Reshaping a nanobody against an acyl carrier protein

Target, an acyl carrier protein from Bacteroidota: MNEEKLIEIVIEILKNAKKQIPANISMNMDLRNDLGLDSFNLAEMTVRIEDITGIDVFEAGVISTLQDAINRLK

Starting binder, a nanobody: QVQLQESGGGLVQAGGSLRLSCAASGNTSSIIVSGWYRQAPGKEREFVAGILRGGITDYADSVKGRFTISRDNAKNTVYLQMNSLKPEDTAVYYCAVRSYAGRRSFKYRDYWGQGTQVTVSS

Predicted complex (target, then binder):
């Protein structure tokens, strides 16, 4: 799992939720406040990441940004 | 499968409070997120509040500071405490959960309660 794939997952979730997609997604963007992901969207993100990596990025606690999620996958 | 039973709706005057409950039964260990949506007449259903199994909470901007979501894991119950209610909070409130759909799957399944009416009079 790399940054490009994680961004791709976020874009797909936003599209399926009929939400706006930011023009430039950066890894320091806040999942809720910058990317507009609600807790149900975050649940989908978790499932998609776990399917690929076997890792539940929320298991060890709160994450706020895409960078936080990537750091849990190293 | 997950079954959801809502309670706690009703009629209240503006400025008042209500507490909604959502009791979950069935395969509750597969639940990833629990939360509340609402639908006012003539409007689309909208997200109100959610709580992830790790304890992270989330609120729609329109309810931040007034509503609090919480969970009692021993009872498999999620609560929505609604304070400082306004007439624009009038809606049917739906409990919702998103759970794993199966074994090793990137799929999930959503379950919905039947809804409970909240009416806030001015």
């Amino acid at each position: 799992m790399n940054e490009e794939k994680l961004i791709e997952i976020v874009i797909e979730i936003l599209k399926n939720a009929k939400k706006q997609i930011p023009a430039n997604i950066s890894m320091n963007m806040d999942l809720r406040n910058d990317l507009g992901l609600d807790s149900f969207n975050l649940a989908e993100m978790t499932v998609r990441i776990e399917d690929i990596t076997g890792i539940d990025v929320f298991e060890a606690g709160v994450i706020s940004t895409l960078q936080d999620a990537i750091n849990r996958l190293k | 499968q997950v079954q959801l039973q809502e309670s706690g709706g009703g009629l209240v005057q503006a400025g008042g409070s209500l507490r909604l409950s959502c009791a979950a039964s069935g395969n509750t260990s597969s639940i990833i997120v629990s939360g509340w949506y609402r639908q006012a007449p003539g409007k689309e259903r909208e997200f109100v509040a959610g709580i992830l199994r790790g304890g992270i909470t989330d609120y729609a901007d329109s309810v931040k500071g007034r509503f609090t979501i919480s969970r009692d894991n021993a009872k498999n119950t999620v609560y929505l405490q609604m304070n400082s209610l306004k007439p624009e909070d009038t809606a049917v409130y739906y409990c919702a959960v998103r759970s794993y759909a199966g074994r090793r799957s990137f799929k999930y399944r959503d379950y919905w309660g039947q809804g409970t009416q909240v009416t806030v009079s001015s």

The site centers on a helical stretch of the target that includes Ser39, Phe40, Ala43, Glu44 and Val47, with loop residues such as Phe58 and Val62 alongside. The binder meets it with all three CDR loops and part of its framework. Numbering is sequential along each chain, not by an antibody scheme, and every swap is in the binder. Nothing here is measured: both structures and outcomes are computed predictions.

1. Problem: After p.Ile56Val in CDR2, is the binder predicted to bind more or less avidly than the starting design? Solution: Apparently neither; binding looks unchanged. Binder Ile56 rests on target Phe58 and Val62, while the shorter valine keeps only Val62. Binder Arg98 also leaves target Ala43. These losses seem to cost little, and the starting design stays.

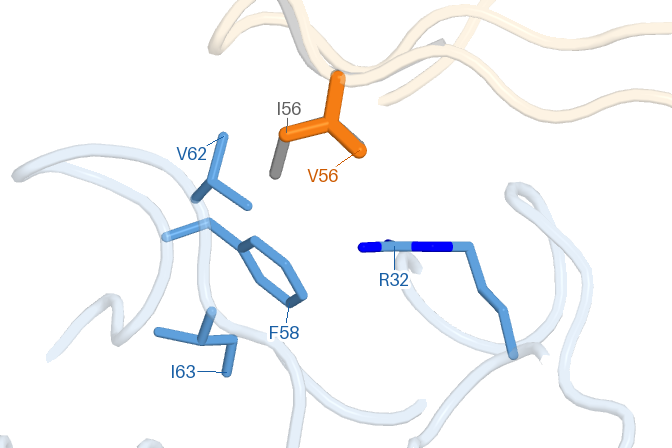
The p.Ile56Val swap near target Phe58 and Val62, with the old side chain gray, the new one orange and target residues blue. Each close-up shows one of several predicted models, with close polar atoms joined by dashes; the text goes by what most predictions agree on, which may be fewer bonds.

2. Problem: Is a design with p.Val33Ile, p.Ser105His and p.Phe106Leu a stronger or weaker predicted binder than the starting design? Solution: Much weaker. Binder Val33 in CDR1 nestles against target Ser39, Phe40 and Ala43; in CDR3, Phe106 lies on target Asp51, which Ser105 only grazes. The variant has no reliable placement. Crowding at position 33 is possible, but no swap can be singled out.

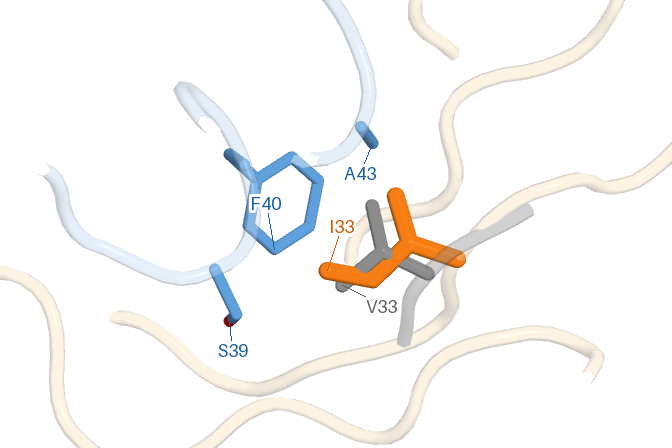
The p.Val33Ile swap beside target Ser39, Phe40 and Ala43.

3. Problem: A design with p.Gly54Ser, p.Tyr100Leu and p.Tyr108Phe is predicted to bind about as well as the starting design. True or false? Solution: False; it is predicted to bind better. In CDR3, Leu100 keeps the tyrosine's contact with target Val47 but not its hydrogen bond to Glu50. Phe108 gives up a hydrogen bond to target Glu44, still leans on it, and reaches Val47. Ser54 in CDR2 newly brushes target Asp56 and Phe58. Elsewhere, binder Ile32 gains target Val47 and binder Arg53 loses its salt bridge to target Asp56. Nonpolar cover for that valine may outweigh the lost polar bonds, though the swaps share the credit. All three carry forward.

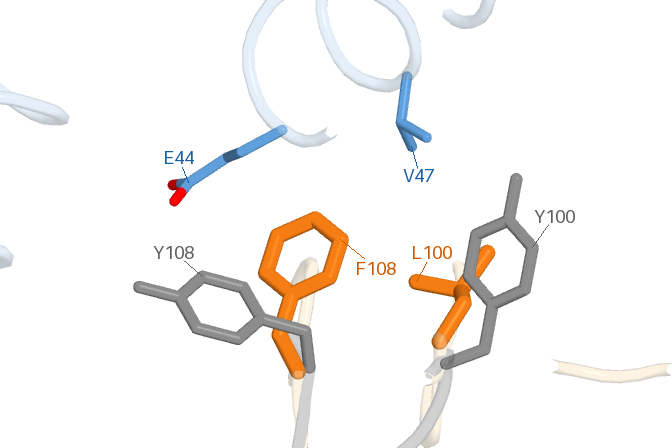
The p.Tyr108Phe and p.Tyr100Leu swaps near target Glu44 and Val47, with the old binder overlaid on the new pose.

4. Problem: Is p.Asp58Gly in CDR2 expected to weaken the interaction with the target? Solution: No, the modelled interaction tightens. Binder Asp58 forms a salt bridge with target Arg32 and a hydrogen bond with Ser39, whereas glycine scarcely reaches either. The lost bonds do not explain a gain. Perhaps space is tight here, or stripping water from a carboxylate costs more than its bonds repay. Gly58 joins the best design so far.

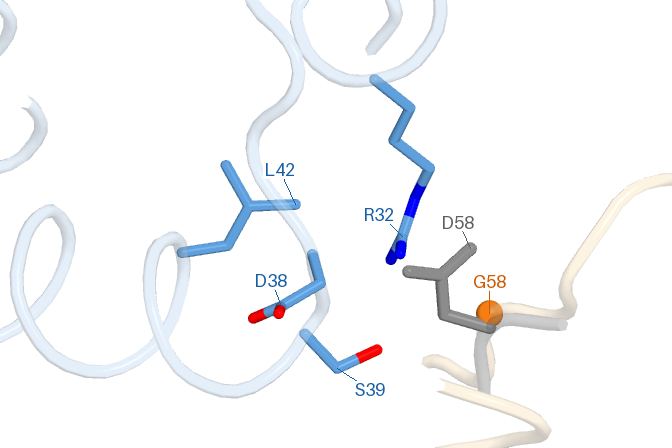
The p.Asp58Gly swap near target Arg32 and Ser39.

5. Problem: Could p.Gly50Pro, p.Leu52Pro and p.Gly58Tyr, all in CDR2, boost predicted avidity? Solution: No, they likely reduce binding sharply. Pro50 and Tyr58 press on target Ser39 where the glycines only skim it, and Tyr58 also meets target Arg32. But Pro52 abandons the leucine's hold on target Ser39, Ala43 and Phe58, and binder Tyr37 loses target Phe40. Prolines restrict the backbone and may distort this loop. The swaps are dropped.

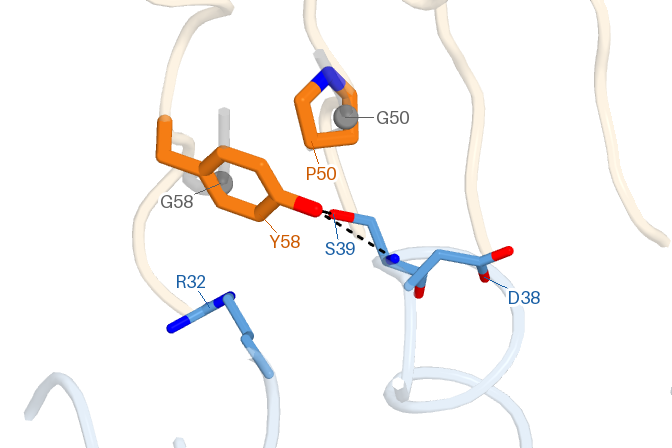
The p.Gly58Tyr and p.Gly50Pro swaps near target Arg32, Asp38 and Ser39.

6. Problem: What happens to predicted binding with p.Val33Gln, p.Phe106Glu and p.Phe108Arg? Solution: It likely falls steeply. In the best design so far, binder Val33 sits by target Phe40, Phe106 covers target Val47, Arg48 and Asp51, and Phe108 covers target Glu44 and Val47. With all three made polar or charged, no dependable pose emerges, plausibly because nonpolar packing is lost.

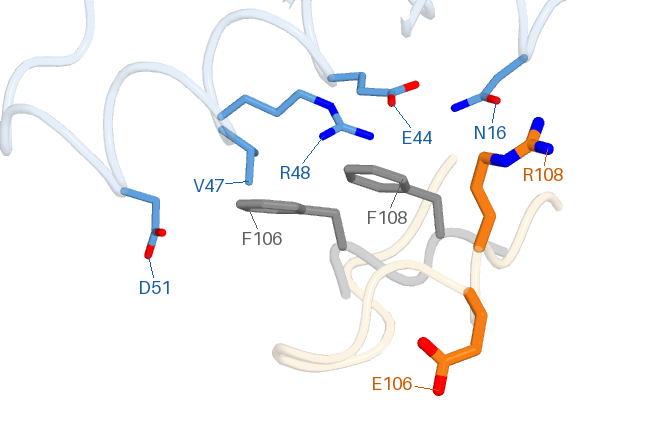
The p.Phe108Arg and p.Phe106Glu swaps, overlaid on the earlier pose, near target Glu44, Val47, Arg48 and Asp51.

7. Problem: After p.Gly58Asp and p.Ser99His, is binding predicted to be more or less avid? Solution: Less avid, it seems. Binder Asp58 regains its salt bridge to target Arg32 and its hydrogen bonding to Ser39, while position 99 in CDR3 has no lasting contact either way. The result agrees with design 4, although the histidine may contribute. Gly58 stays.

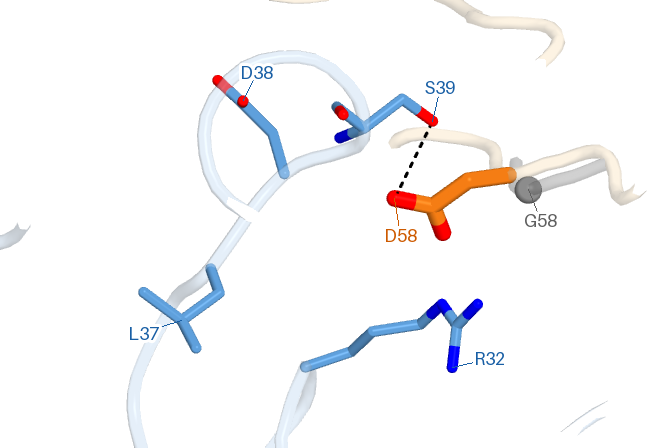
The p.Gly58Asp swap near target Arg32, Asp38 and Ser39.

8. Problem: Is the p.Gly58Arg design a stronger or weaker predicted binder than the best design so far? Solution: Far weaker. A long cation replaces a glycine lying close to target Arg32 and Ser39, and the model cannot place the binder with confidence. This swap stands alone, so the loss belongs to it, probably through bulk, charge repulsion or both.

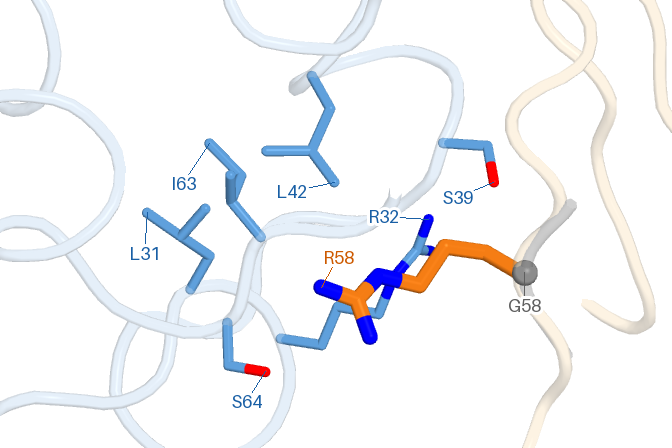
The p.Gly58Arg swap, overlaid on the earlier pose, near target Arg32, Ser39 and Leu42.

9. Problem: A design with p.Ile56Leu and p.Phe108Tyr matches the best design so far in predicted binding. True or false? Solution: False; it is predicted to bind much worse. Binder Leu56 keeps target Phe58 and Val62 but loses Gly61. Binder Tyr108 gains a hydrogen bond to target Glu44 but leaves Val47. Each sheds some packing, and this design cannot divide the cost between them.

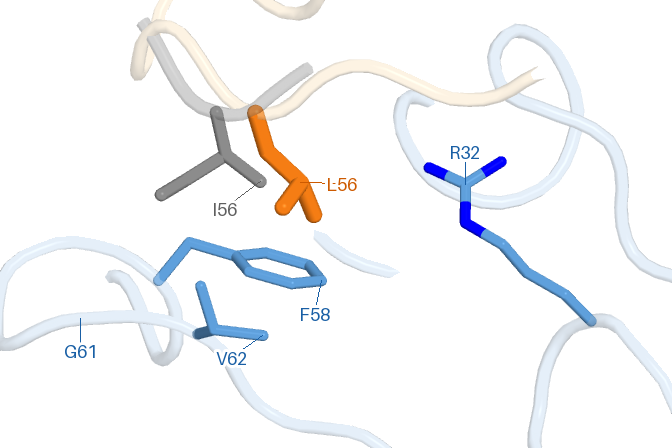
The p.Ile56Leu swap near target Phe58, Gly61 and Val62.

10. Problem: Are p.Gly35Ser and p.Leu52Ile expected to weaken the interaction? Solution: Yes, the prediction is a severe weakening. Binder Gly35 in CDR1 lies at the edge of target Phe40, and Leu52 spans target Ser39, Ala43 and Phe58. The variant finds no convincing pose. Either an added side chain at 35 or branching nearer the backbone at 52 might spoil a close fit.

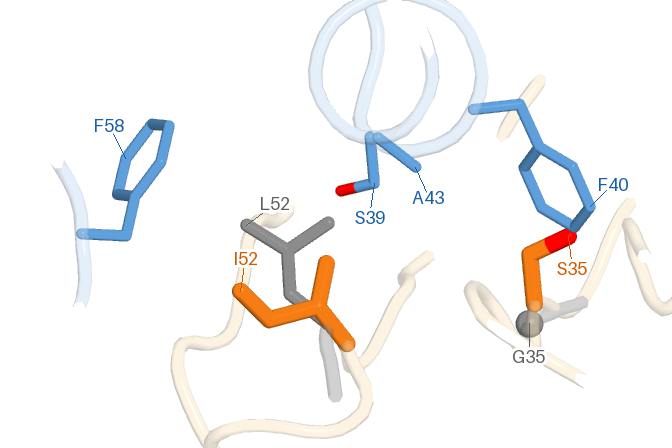
The p.Leu52Ile and p.Gly35Ser swaps, overlaid on the earlier pose, near target Ser39, Phe40, Ala43 and Phe58.

11. Problem: Could p.Gly35Ser with p.Ala96Gly raise predicted avidity? Solution: No, binding likely drops a long way. Binder Gly35 and Ala96, at the base of CDR3, both border target Phe40, and neither replacement keeps contact. The pose shifts, binder Tyr37 loses that ring, and binder Arg98 loses its hydrogen bond to the Phe40 backbone. The pair appears to disrupt the pocket for this phenylalanine.

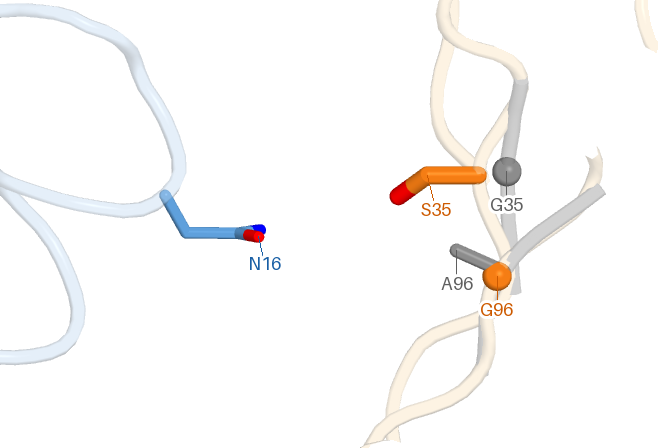
The p.Ala96Gly and p.Gly35Ser swaps, with target Asn16 drawn and the old binder overlaid on the new pose.

12. Problem: What happens to predicted binding with p.Gly58Lys and p.Leu100Val? Solution: It likely goes far down, with no trustworthy pose. Lysine would bring a positive charge near target Arg32, echoing design 8, and valine may be too short to replace binder Leu100 on target Val47. Either could be responsible.

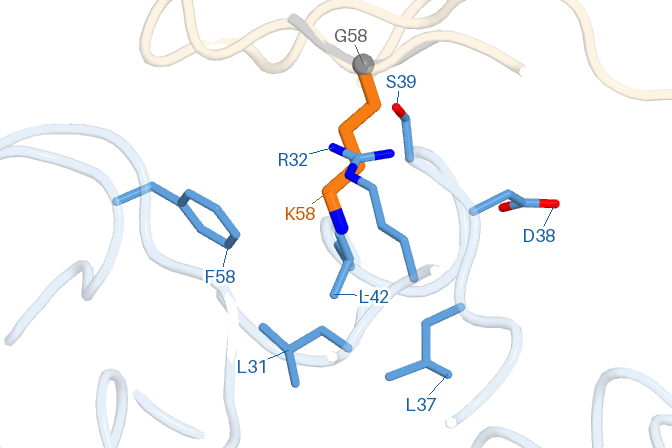
The p.Gly58Lys swap, overlaid on the earlier pose, near target Arg32, Asp38 and Ser39.

13. Problem: After p.Ile32Asn, p.Ser34Tyr and p.Ile56Tyr, is binding predicted to be more or less avid? Solution: Much less avid, it seems. In CDR1, Asn32 only grazes target Ala43 and Val47, where isoleucine packs, and Tyr34 touches target Phe40 as lightly as serine does. Binder Tyr56 hydrogen-bonds to target Arg32 but loses Gly61, and binder Lys64 ends up near that like-charged arginine. Lost packing and repulsion may both count.

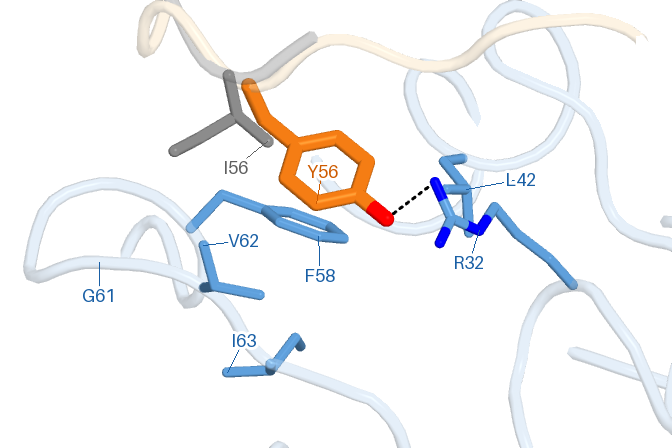
The p.Ile56Tyr swap near target Arg32, Phe58, Gly61 and Val62.

14. Problem: Is a design with p.Gly50Asn, p.Gly58His and p.Phe106Trp a stronger or weaker predicted binder than the best design so far? Solution: Weaker by a wide margin, and its placement is uncertain. Both binder glycines lie near target Ser39, and Phe106 already fits over target Val47, Arg48 and Asp51. Every swap adds bulk, so crowding is a reasonable guess, without a clear culprit.

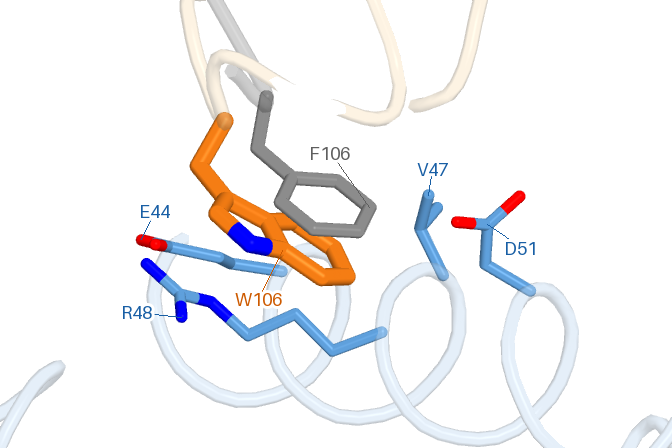
The p.Phe106Trp swap near target Val47, Arg48 and Asp51.

15. Problem: A design with p.Ile32Tyr and p.Gly58Arg is predicted to bind about as well as the best design so far. True or false? Solution: False; predicted binding is far worse, with no settled pose. Tyrosine replaces the binder isoleucine that rests on target Ala43 and Val47. Because Arg58 alone causes a large loss in design 8, this says little about Tyr32.

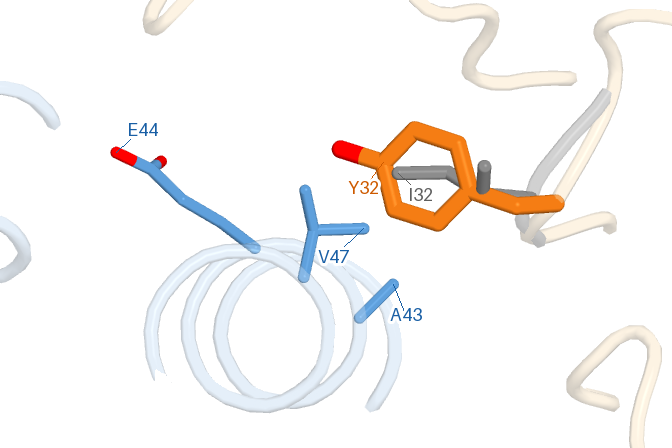
The p.Ile32Tyr swap, overlaid on the earlier pose, near target Ala43, Glu44 and Val47.

16. Problem: Is p.Phe108Tyr alone expected to weaken the interaction? Solution: Yes, the modelled interaction weakens. Binder Tyr108 stays against target Glu44 but loses Val47, so the hydroxyl seems to favor a less useful ring position. This supports a role for Phe108 in the gain of design 3. The drop is smaller than in design 9, suggesting that Leu56 adds its own cost there.

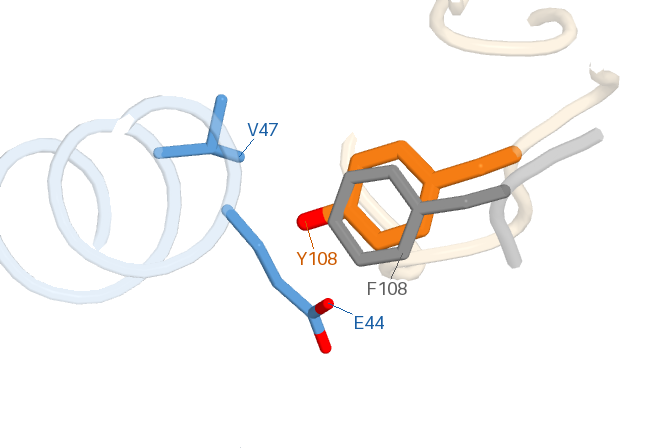
The p.Phe108Tyr swap beside target Glu44 and Val47.

17. Problem: Could p.Ile56Val with p.Ser105Arg boost predicted avidity? Solution: Yes, it likely boosts binding. Binder Val56 keeps the isoleucine's contacts with target Phe58, Gly61 and Val62, and Arg105, like the serine, has no steady partner. The contacts leave the gain unexplained. Arginine might be drawn to the acidic target from a distance, or valine, neutral in design 1, might suit this later background. Both swaps are kept.

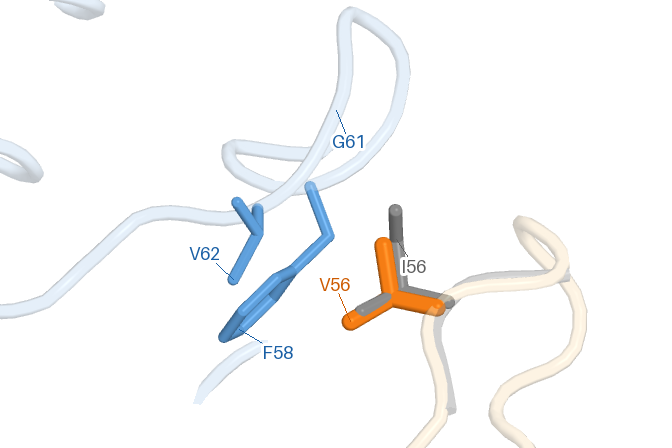
The p.Ile56Val swap near target Phe58, Gly61 and Val62.

Design 17 is the best overall, with a confidently modelled interface and far better predicted binding than the start. It carries p.Gly54Ser, p.Ile56Val, p.Asp58Gly, p.Tyr100Leu, p.Ser105Arg and p.Tyr108Phe.

Final binder: QVQLQESGGGLVQAGGSLRLSCAASGNTSSIIVSGWYRQAPGKEREFVAGILRSGVTGYADSVKGRFTISRDNAKNTVYLQMNSLKPEDTAVYYCAVRSLAGRRRFKFRDYWGQGTQVTVSS

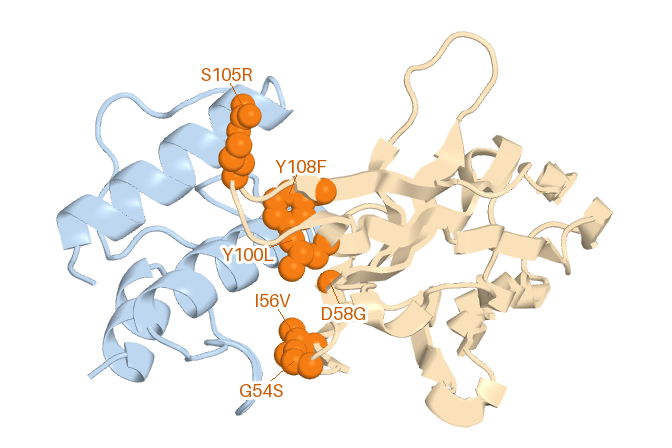
The whole final complex, with the target pale blue, the binder pale orange and side chains that differ from the start as orange spheres.

The predictions favor a close, largely nonpolar fit. Target Phe40 sits among binder Val33, Tyr37, Phe47, Ala96 and Arg98, which also hydrogen-bonds to its backbone. Target Val47 is covered by aliphatic Ile32 and Leu100 and aromatic Phe106 and Phe108, with phenylalanine preferred to tyrosine at 108. Binder Leu52 bridges the helix and target Phe58, Ser54 rests on that ring, and a compact, beta-branched residue at binder position 56 suits target Phe58, Gly61 and Val62. At the rim, binder Arg53 pairs with target Glu50 and Asp56.

The predictions also favor glycine at binder position 58, and argue especially against a long cation there, facing target Arg32. With less certainty, since these swaps come in groups, they discourage enlarging binder Gly35 or Gly50, putting proline in CDR2 and making the nonpolar contacts polar. At this site, an extra hydrogen bond or salt bridge is not expected to pay if it comes at the expense of fit.